# Varying an antibody against N-acetylglutamate synthase

The surface this antibody Fv covered on N-acetylglutamate synthase was a stretch of β-strands with adjoining loops. It mixed aromatic rings and long charged side chains with a methionine in one of the loops.

Target sequence: MNYNNKKFKPVQNSENGETTEETIFEYKQIDNILTSEYKGGQIIKGHLIGLVDENGNIEMRYHQVNEKGQLMTGICYSKPEILENEKIRLHERWEWTSGDMSSGNSILEEL

Starting design: VH: QVQLQQSGPRLVRPSQTLSLTCAISGDSVTNKEYAWSWIRQSPSRGLEWLGRTLPYYDWWNDYAVSVKSRITVNPDTSRNQFTLQLNSVTPEDTALYYCAREPATSPKNKEYKVYWGQGTLVTVSS VL: QSALTQPASVSGSPGQSITISCTGTSSDVRLIKRLSWYQQHPDKAPKVLLYEATKRASGVSSRFSGSKSGNTASLTISGLQAEDQADYHCSSLLNIRITVFGGGTKLTVL

Predicted complex (target, then binder):
């Protein structure tokens, strides 16, 4: 699976997350290395880097500055679902590595 | 109330597969709020988490590094249960095995509880 | 060797307060923030007492309290009673996909 130049928006996130449907992720991928810069929702600026496995699963590290000026960091695990229209839905389990160290789930859909 | 009832053989020969079953009552194995785990206990290693399965989209499996090459945890939605398979066992796998239901993510309220099965002592011996 | 270290045993007298420590073997303080405590009586499955280091699980007596400082979590049992004699285990997440347990602490009530 190759995510290069695909755009995603959150359609669901746990209430302790910082993304909203306004947060747009444009993924770039070279070989199995995935990156994205993003903003929107509570996020002023964010960046992630990840590794994509042979099944399209992604393990990511992210860091972002939120609207309160705090530097937040986390880990996200993403699993793809291929929809009937060939677009991708990403099911995510994530955890903060800063702040309260809480965890949550999110769903992203390809634009 | 939620109850976890374990079953399976108590004696397994070296090199065989250890298989245990955990039947769930009072909840569904498909409940996305929870994860379904196997833990074992021995005098030499104490409590050792082995792995879990959870229903958050198309079943995730999380496995301890020490057993990752040998373990499978499978849900059975039709019987409302989940199983442990541990391949290529040795006497070092002799332990008291527990299944458990634990929260899948950070709890949001004060209803935090972990349910455990009754335990199954499995001896690996020729 | 576990990522969490506990003393092998502690003891106390009825009515006293005792404290059991659980220390991460790495500098990763996430282990302490996400730490749970379990009580286990002989021939019984463990029972969760605390989660997130300091929060009591449902139905757990206020005699059990938790604290954290640096890379160490502590379980304190006040008003020690005979039925508190048990093994106590700490547990945490290396990440949300991997759970670890400490070695356990045997509490003797003298």
């Amino acid at each position: 699976m190759n995510y290069n130049n695909k755009k995603f928006k959150p359609v669901q996130n746990s209430e302790n997350g910082e993304t909203t449907e306004e947060t747009i992720f444009e993924y770039k991928q070279i070989d199995n290395i995935l990156t994205s810069e993003y903003k929107g929702g509570q996020i002023i600026k964010g960046h992630l880097i990840g590794l994509v496995d042979e099944n399209g699963n992604i393990e990511m590290r992210y860091h972002q500055v939120n609207e309160k000026g705090q530097l937040m960091t986390g880990i996200c695990y993403s699993k793809p679902e291929i929809l009937e229209n060939e677009k991708i839905r990403l099911h995510e389990r994530w955890e903060w590595t800063s702040g309260d160290m809480s965890s949550g789930n999110s769903i992203l859909e390809e634009l | 109330q939620v109850q976890l009832q374990q079953s399976g053989p108590r004696l397994v020969r070296p090199s065989q597969t250890l298989s245990l079953t955990c039947a769930i009552s009072g909840d569904s194995v498909t409940n996305k709020e929870y994860a379904w785990s196997w833990i074992r206990q021995s005098p030499s290693r104490g409590l050792e988490w082995l792995g879990r399965t959870l229903p958050y989209y198309d079943w995730w499996n999380d496995y301890a590094v020490s057993v990752k090459s040998r373990i499978t945890v499978n849900p059975d939605t039709s019987r409302n249960q989940f199983t442990l398979q541990l391949n290529s066992v040795t006497p070092e796998d002799t332990a008291l095995y527990y299944c458990a239901r634990e929260p899948a993510t950070s709890p949001k309220n004060k209803e935090y509880k972990v349910y455990w099965g009754q335990g199954t002592l499995v001896t690996v011996s020729s | 060797q576990s990522a969490l270290t506990q003393p092998a045993s502690v003891s106390g007298s009825p009515g006293q307060s005792i404290t059991i420590s659980c220390t991460g073997t790495s500098s990763d303080v996430r282990l302490i923030k996400r730490l749970s405590w379990y009580q286990q009586h002989p021939d019984k499955a463990p029972k969760v007492l605390l989660y997130e280091a300091t929060k009591r699980a449902s139905g757990v007596s206020s005699r059990f309290s938790g604290s954290k400082s640096g890379n160490t979590a502590s379980l304190t049992i006040s008003g020690l009673q005979a039925e508190d004699q048990a093994d106590y285990h700490c547990s945490s997440l290396l990440n949300i996909r991997i759970t670890v347990f400490g070695g356990g602490t045997k509490l003797t009530v003298l």

The structures here were computed rather than measured, so every effect on binding is a prediction too. Binder residues carry H: or L: for the heavy or light chain, and target residues have no prefix. Numbering runs sequentially along each chain and follows no antibody scheme.

At the start, CDR-H2 lay across the strands around K79, H91 and R93, with CDR-L3 beside it at Y77 and E95. CDR-L1 met the loop at M101, and CDR-H3 ran along S102 to G104. Each step mutated the working design, meaning the best one so far.

1. In terms of predicted binding, H:D58I was an improvement over the start. The aspartate in CDR-H2 had only grazed K79, whereas isoleucine rested against H91. Its neighbors adjusted: H:Y57 reached Q12 and I107, and H:W60 reached H91, while H:Y56 lost H91 and its hydrogen bonds to the target backbone. A nonpolar side chain probably suited the histidine ring better than a carboxylate did. This became the working design.

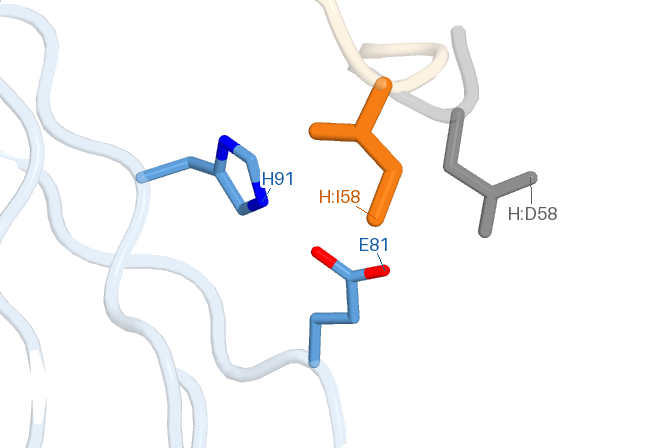
H:D58I is shown near E81 and H91, with the old side chain in gray, the new one in orange and target residues in blue. Each close-up shows one of several predicted models, with close polar atoms joined by dashes; the discussion ignores those that don't recur across predictions.

2. The binder carrying H:Y57F and L:R97E was predicted to underperform the working design by a wide margin. Without its hydroxyl, H:F57 lost the hydrogen bond to Q12 and lay against H91 and I107. In CDR-L3, glutamate kept the Y77 contact and removed a positive charge near R93, which looked helpful on paper. However, H:W59 lost its backbone hydrogen bond to K79, and L:I96 lost W94. Neither mutation could be blamed separately.

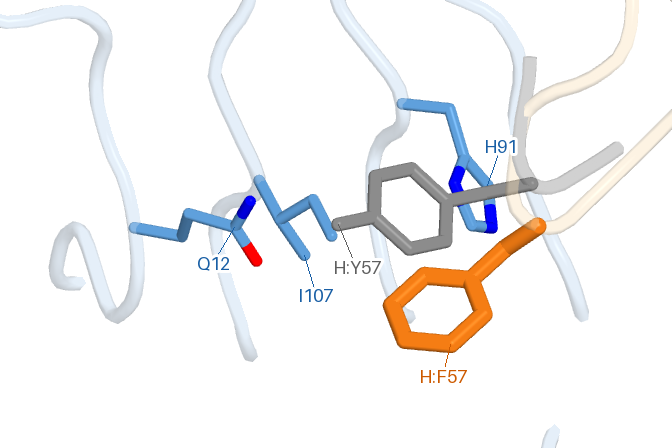
H:Y57F is shown with Q12, H91 and I107.

3. The variant with L:V29L and L:I96S bound far worse in the model. In CDR-L1, leucine lost the valine's contact with M101. In CDR-L3, isoleucine had spanned Y77, R93, W94 and E95, with backbone hydrogen bonds to R93 and E95, while serine reached only E95. Lost nonpolar coverage at either site may have outweighed a new hydrogen bond from the L:N95 backbone to Y77.

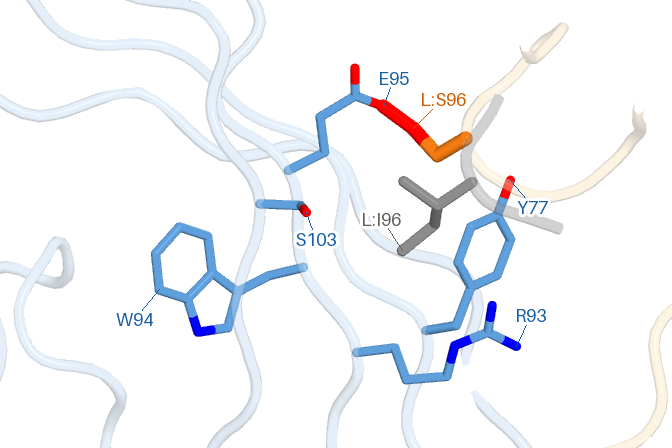
L:I96S is shown with Y77, R93, W94, E95 and S103.

4. When H:Y56T and L:N95T were modeled, the complex was stabilized. In CDR-H2, the tyrosine had leaned on N105, which threonine hardly reached. In CDR-L3, an asparagine that only brushed Y77 and E95 gave way to a threonine hydrogen-bonded to Y77. That bond may have helped, though the mutations were not tested apart. Both were carried forward.

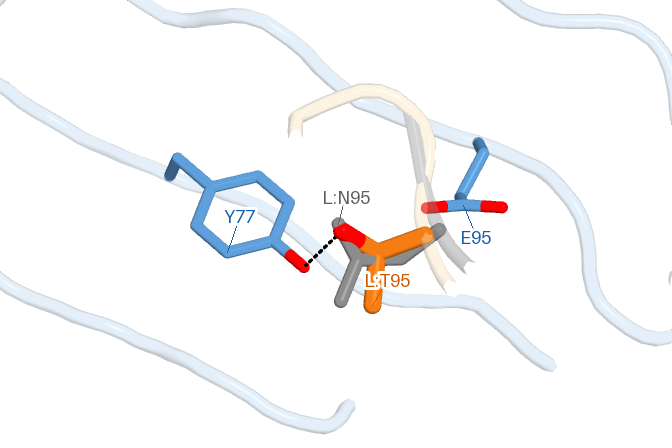
L:N95T is shown beside Y77 and E95.

5. Next to the working design, the L:K33V variant was predicted to bind about equally well. Valine in CDR-L1 kept the lysine's contact with M101 but gave up its hydrogen bond to the D100 backbone, suggesting that this bond was worth little. The working design stayed as it was.

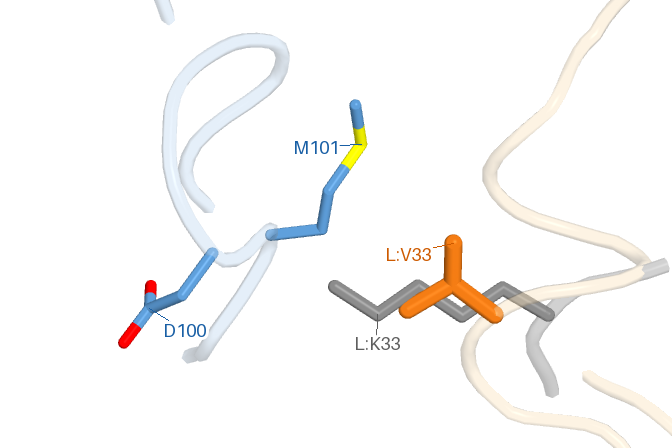
L:K33V is shown beside D100 and M101.

6. Carrying H:W60V and L:T95F, the binder formed a far weaker predicted interaction. The CDR-H2 tryptophan had covered Y77, K79, H91, E92 and R93, and the threonine had hydrogen-bonded to Y77. The variant could not be placed reliably on the target, so its contacts were unknown. Valine is much smaller than tryptophan and phenylalanine has no hydroxyl, so either mutation could have contributed.

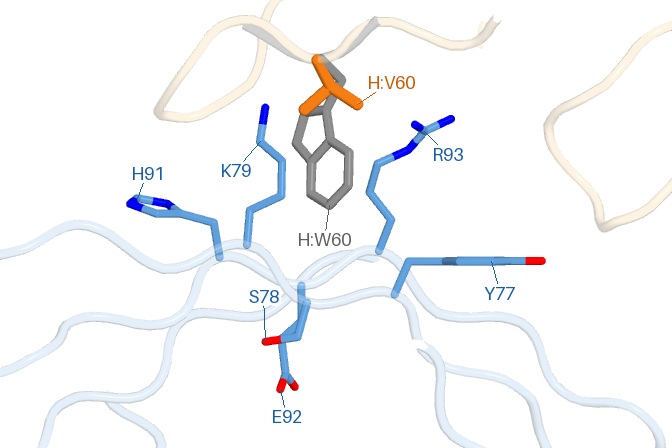
H:W60V is laid onto the earlier design's pose, with Y77, S78, K79, H91, E92 and R93.

7. The reversion H:I58D was a setback for predicted binding. Isoleucine by now lay against both K79 and H91, while aspartate only skimmed K79. H:W60 also lost H91 and E92, and H:Y57 traded I107 for E81. New CDR-H3 contacts with S102 and G104 apparently did not compensate, and a negative charge near the lysine produced no salt bridge.

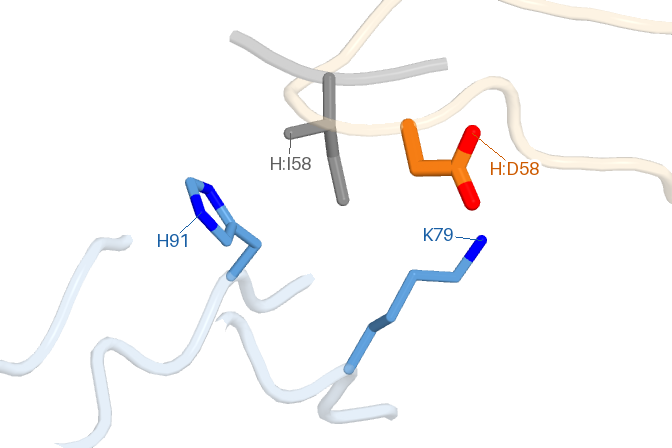
H:I58D is shown with K79 and H91.

8. With H:I58N, the binder fell far short of the working design in the model. Asparagine made a backbone hydrogen bond to K79 but lost the packing against K79 and H91. Nearby, H:L54 came away from R93 and H:W60 from E92. Since asparagine is neutral, charge alone was unlikely to explain the aspartate result, and lost nonpolar contact fitted both.

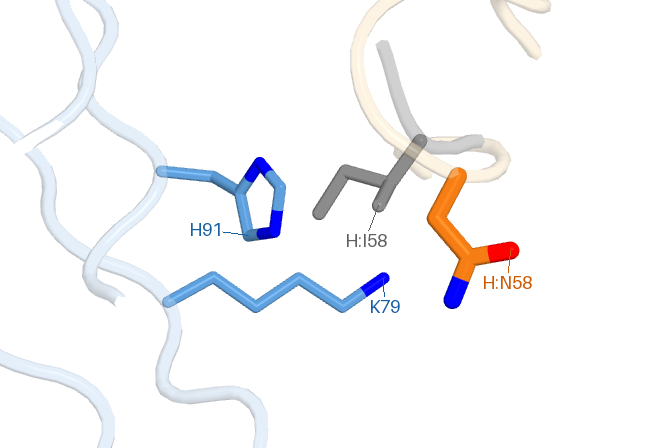
H:I58N is shown with K79 and H91.

9. The L:K33N variant was predicted to bind about as well as the working design. Asparagine kept neither the lysine's hydrogen bond to D100 nor its contact with M101, and L:R30 lost T97. The position seemed to contribute little, and the mutation was not kept.

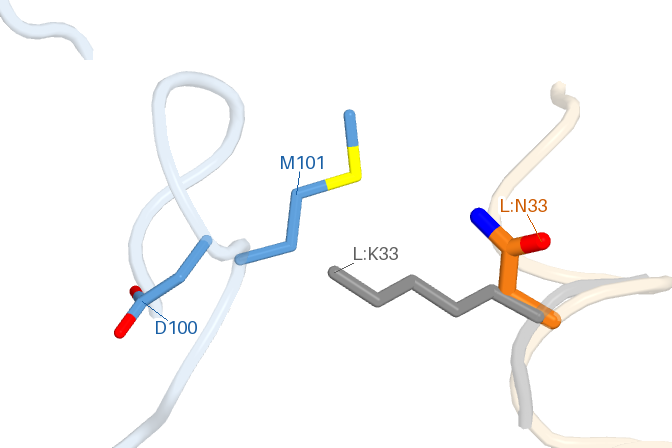
L:K33N is shown beside D100 and M101.

10. Modeling H:P55Y together with L:K33V gave a more stable complex. Valine again kept M101 and lost the D100 bond, while neither proline nor tyrosine at H:55 in CDR-H2 touched the target consistently. Elsewhere, H:T105 gained G104, H:S106 gained S102 and a backbone hydrogen bond to S103, and L:T95 lost its bond to Y77. Because L:K33V alone had been neutral, the gain probably required H:P55Y, perhaps through a change in loop shape. Both mutations joined the working design.

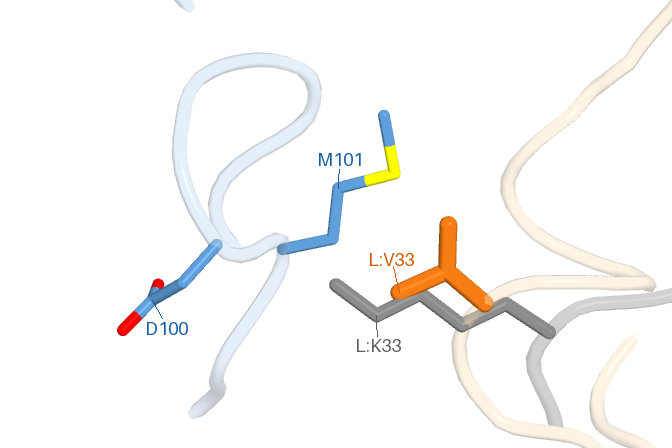
L:K33V is shown with D100 and M101.

11. Compared with the new working design, the H:L54F variant was predicted to bind worse. Leucine and phenylalanine both rested on R93 from CDR-H2, so the contacts did not explain the drop. The larger, rigid ring may have fitted less comfortably.

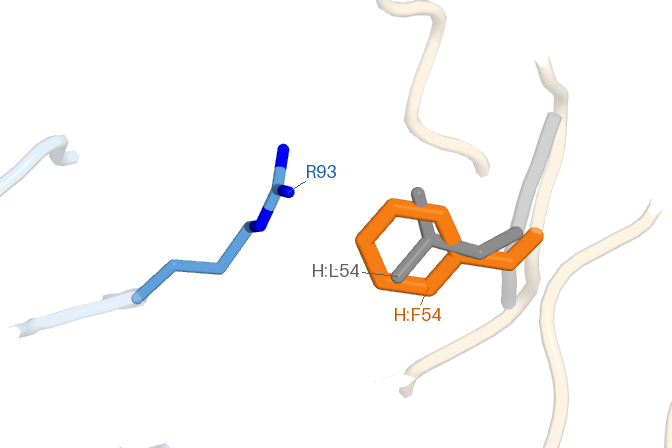
H:L54F is shown beside R93.

12. With H:W60H and L:I96T, the computed interaction was much weaker than that of the working design. Histidine retained only K79 and R93 from the tryptophan's broad footprint, and threonine retained only E95 from the isoleucine's. L:V29 lost M101, although L:T95 settled against Y77. Both replacements were more polar and covered less of the strands, a plausible cause that could not be divided between them.

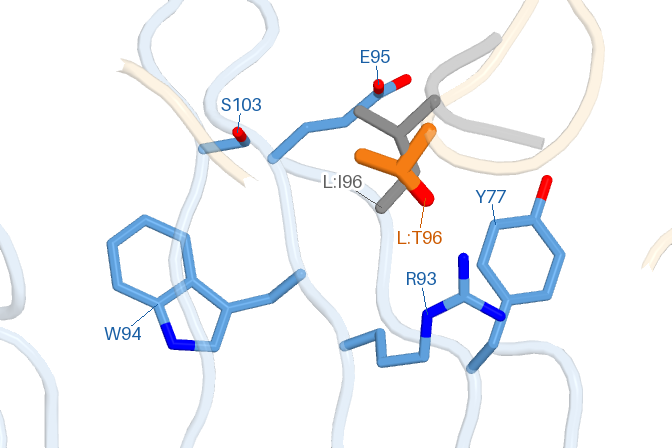
L:I96T is shown with Y77, R93, W94, E95 and S103.

13. For predicted binding, L:V29T was neither a gain nor a loss, and it was not kept. Threonine, similar to valine in shape but polar, made no lasting contact with M101. That this cost so little hinted that L:I96S had been the larger problem in step 3, though leucine at L:29 was never tested alone.

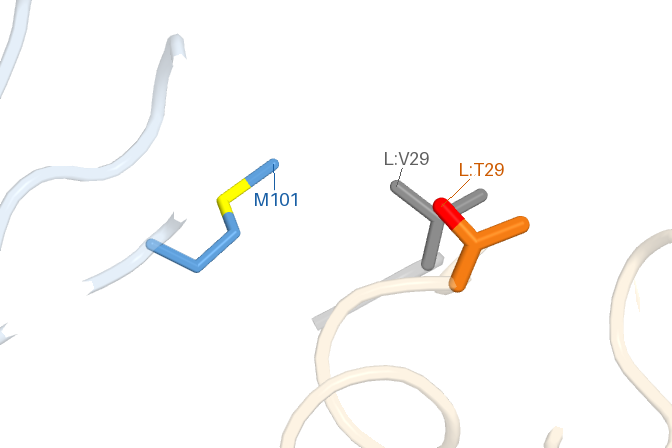
L:V29T is shown beside M101.

14. The binder carrying L:V33Y roughly matched the working design in the model. Tyrosine lay against M101 as valine had, while L:V29 lost its own contact there. Extra bulk beside this loop seemed to be tolerated without reward, and valine stayed.

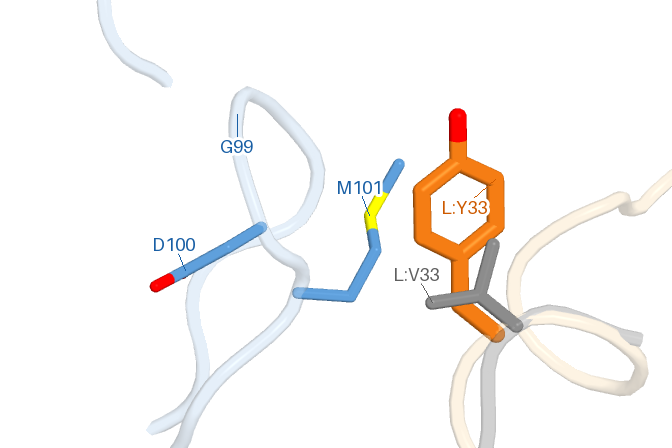
L:V33Y is shown with G99, D100 and M101.

15. The H:I58Q variant was predicted to bind worse. Glutamine still reached H91 but lost the isoleucine's contact with K79. Like aspartate and asparagine, it put a polar group where a branched hydrocarbon appeared to fit better.

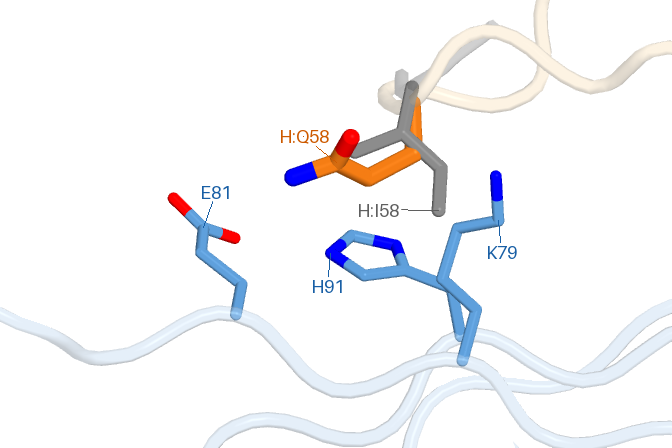
H:I58Q is shown with K79, E81 and H91.

16. When L:R34N and L:I96K were modeled, the complex was destabilized. The CDR-L1 arginine had formed a salt bridge with E95, whereas asparagine merely brushed M101. Lysine at L:96 lost the isoleucine's packing and backbone hydrogen bonds and scarcely reached E95, despite their opposite charges. Either loss could have accounted for the result.

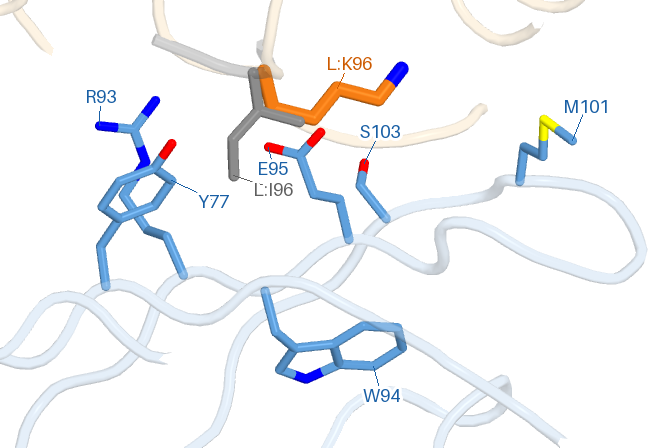
L:I96K is shown with Y77, R93, W94, E95, M101 and S103.

The best design overall came from step 10. It carried H:P55Y, H:Y56T, H:D58I, L:K33V and L:N95T, and it was predicted to bind far better than the start, with a confidently modeled interface.

Final design: VH: QVQLQQSGPRLVRPSQTLSLTCAISGDSVTNKEYAWSWIRQSPSRGLEWLGRTLYTYIWWNDYAVSVKSRITVNPDTSRNQFTLQLNSVTPEDTALYYCAREPATSPKNKEYKVYWGQGTLVTVSS VL: QSALTQPASVSGSPGQSITISCTGTSSDVRLIVRLSWYQQHPDKAPKVLLYEATKRASGVSSRFSGSKSGNTASLTISGLQAEDQADYHCSSLLTIRITVFGGGTKLTVL

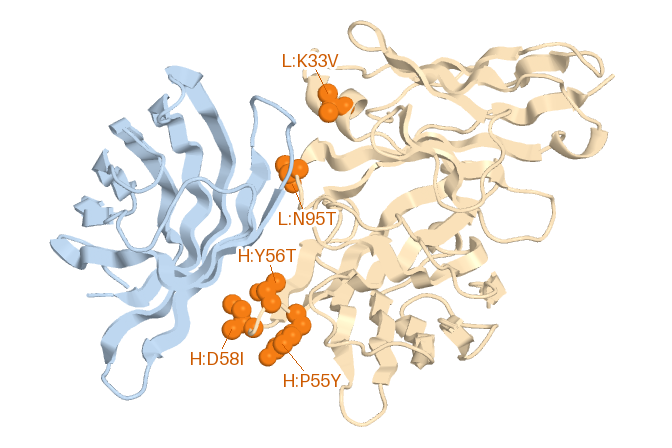
The final complex is shown with the target in pale blue, the binder in pale orange and the side chains that differ from the start as orange spheres.

For this target, the predictions favored nonpolar coverage of the strands, where aromatic rings and the hydrocarbon stems of K79 and R93 offered surfaces to pack against. The clearest case was isoleucine at H:58, which beat aspartate, asparagine and glutamine. Leucine was preferred to phenylalanine at H:54. The large ring of H:W60 and the branched side chain of L:I96 had the widest footprints, and every variant replacing either fared worse, though always with a second mutation present.

Polar contacts surrounded this core: salt bridges from H:D62 to R93, H:K108 to E15, and L:R30 and L:R34 to E95, plus hydrogen bonds from H:W59 to K79 and H:S106 to S103. Their individual worth was not isolated. The predictions also favored threonines at H:56 and L:95 as a pair, and tyrosine at H:55 alongside L:V33. Near M101 they were permissive, accepting varied side chains at L:33 and threonine at L:29. What they argued against most consistently was shrinking the side chains over the strands or making them polar, even when a complementary charge lay nearby.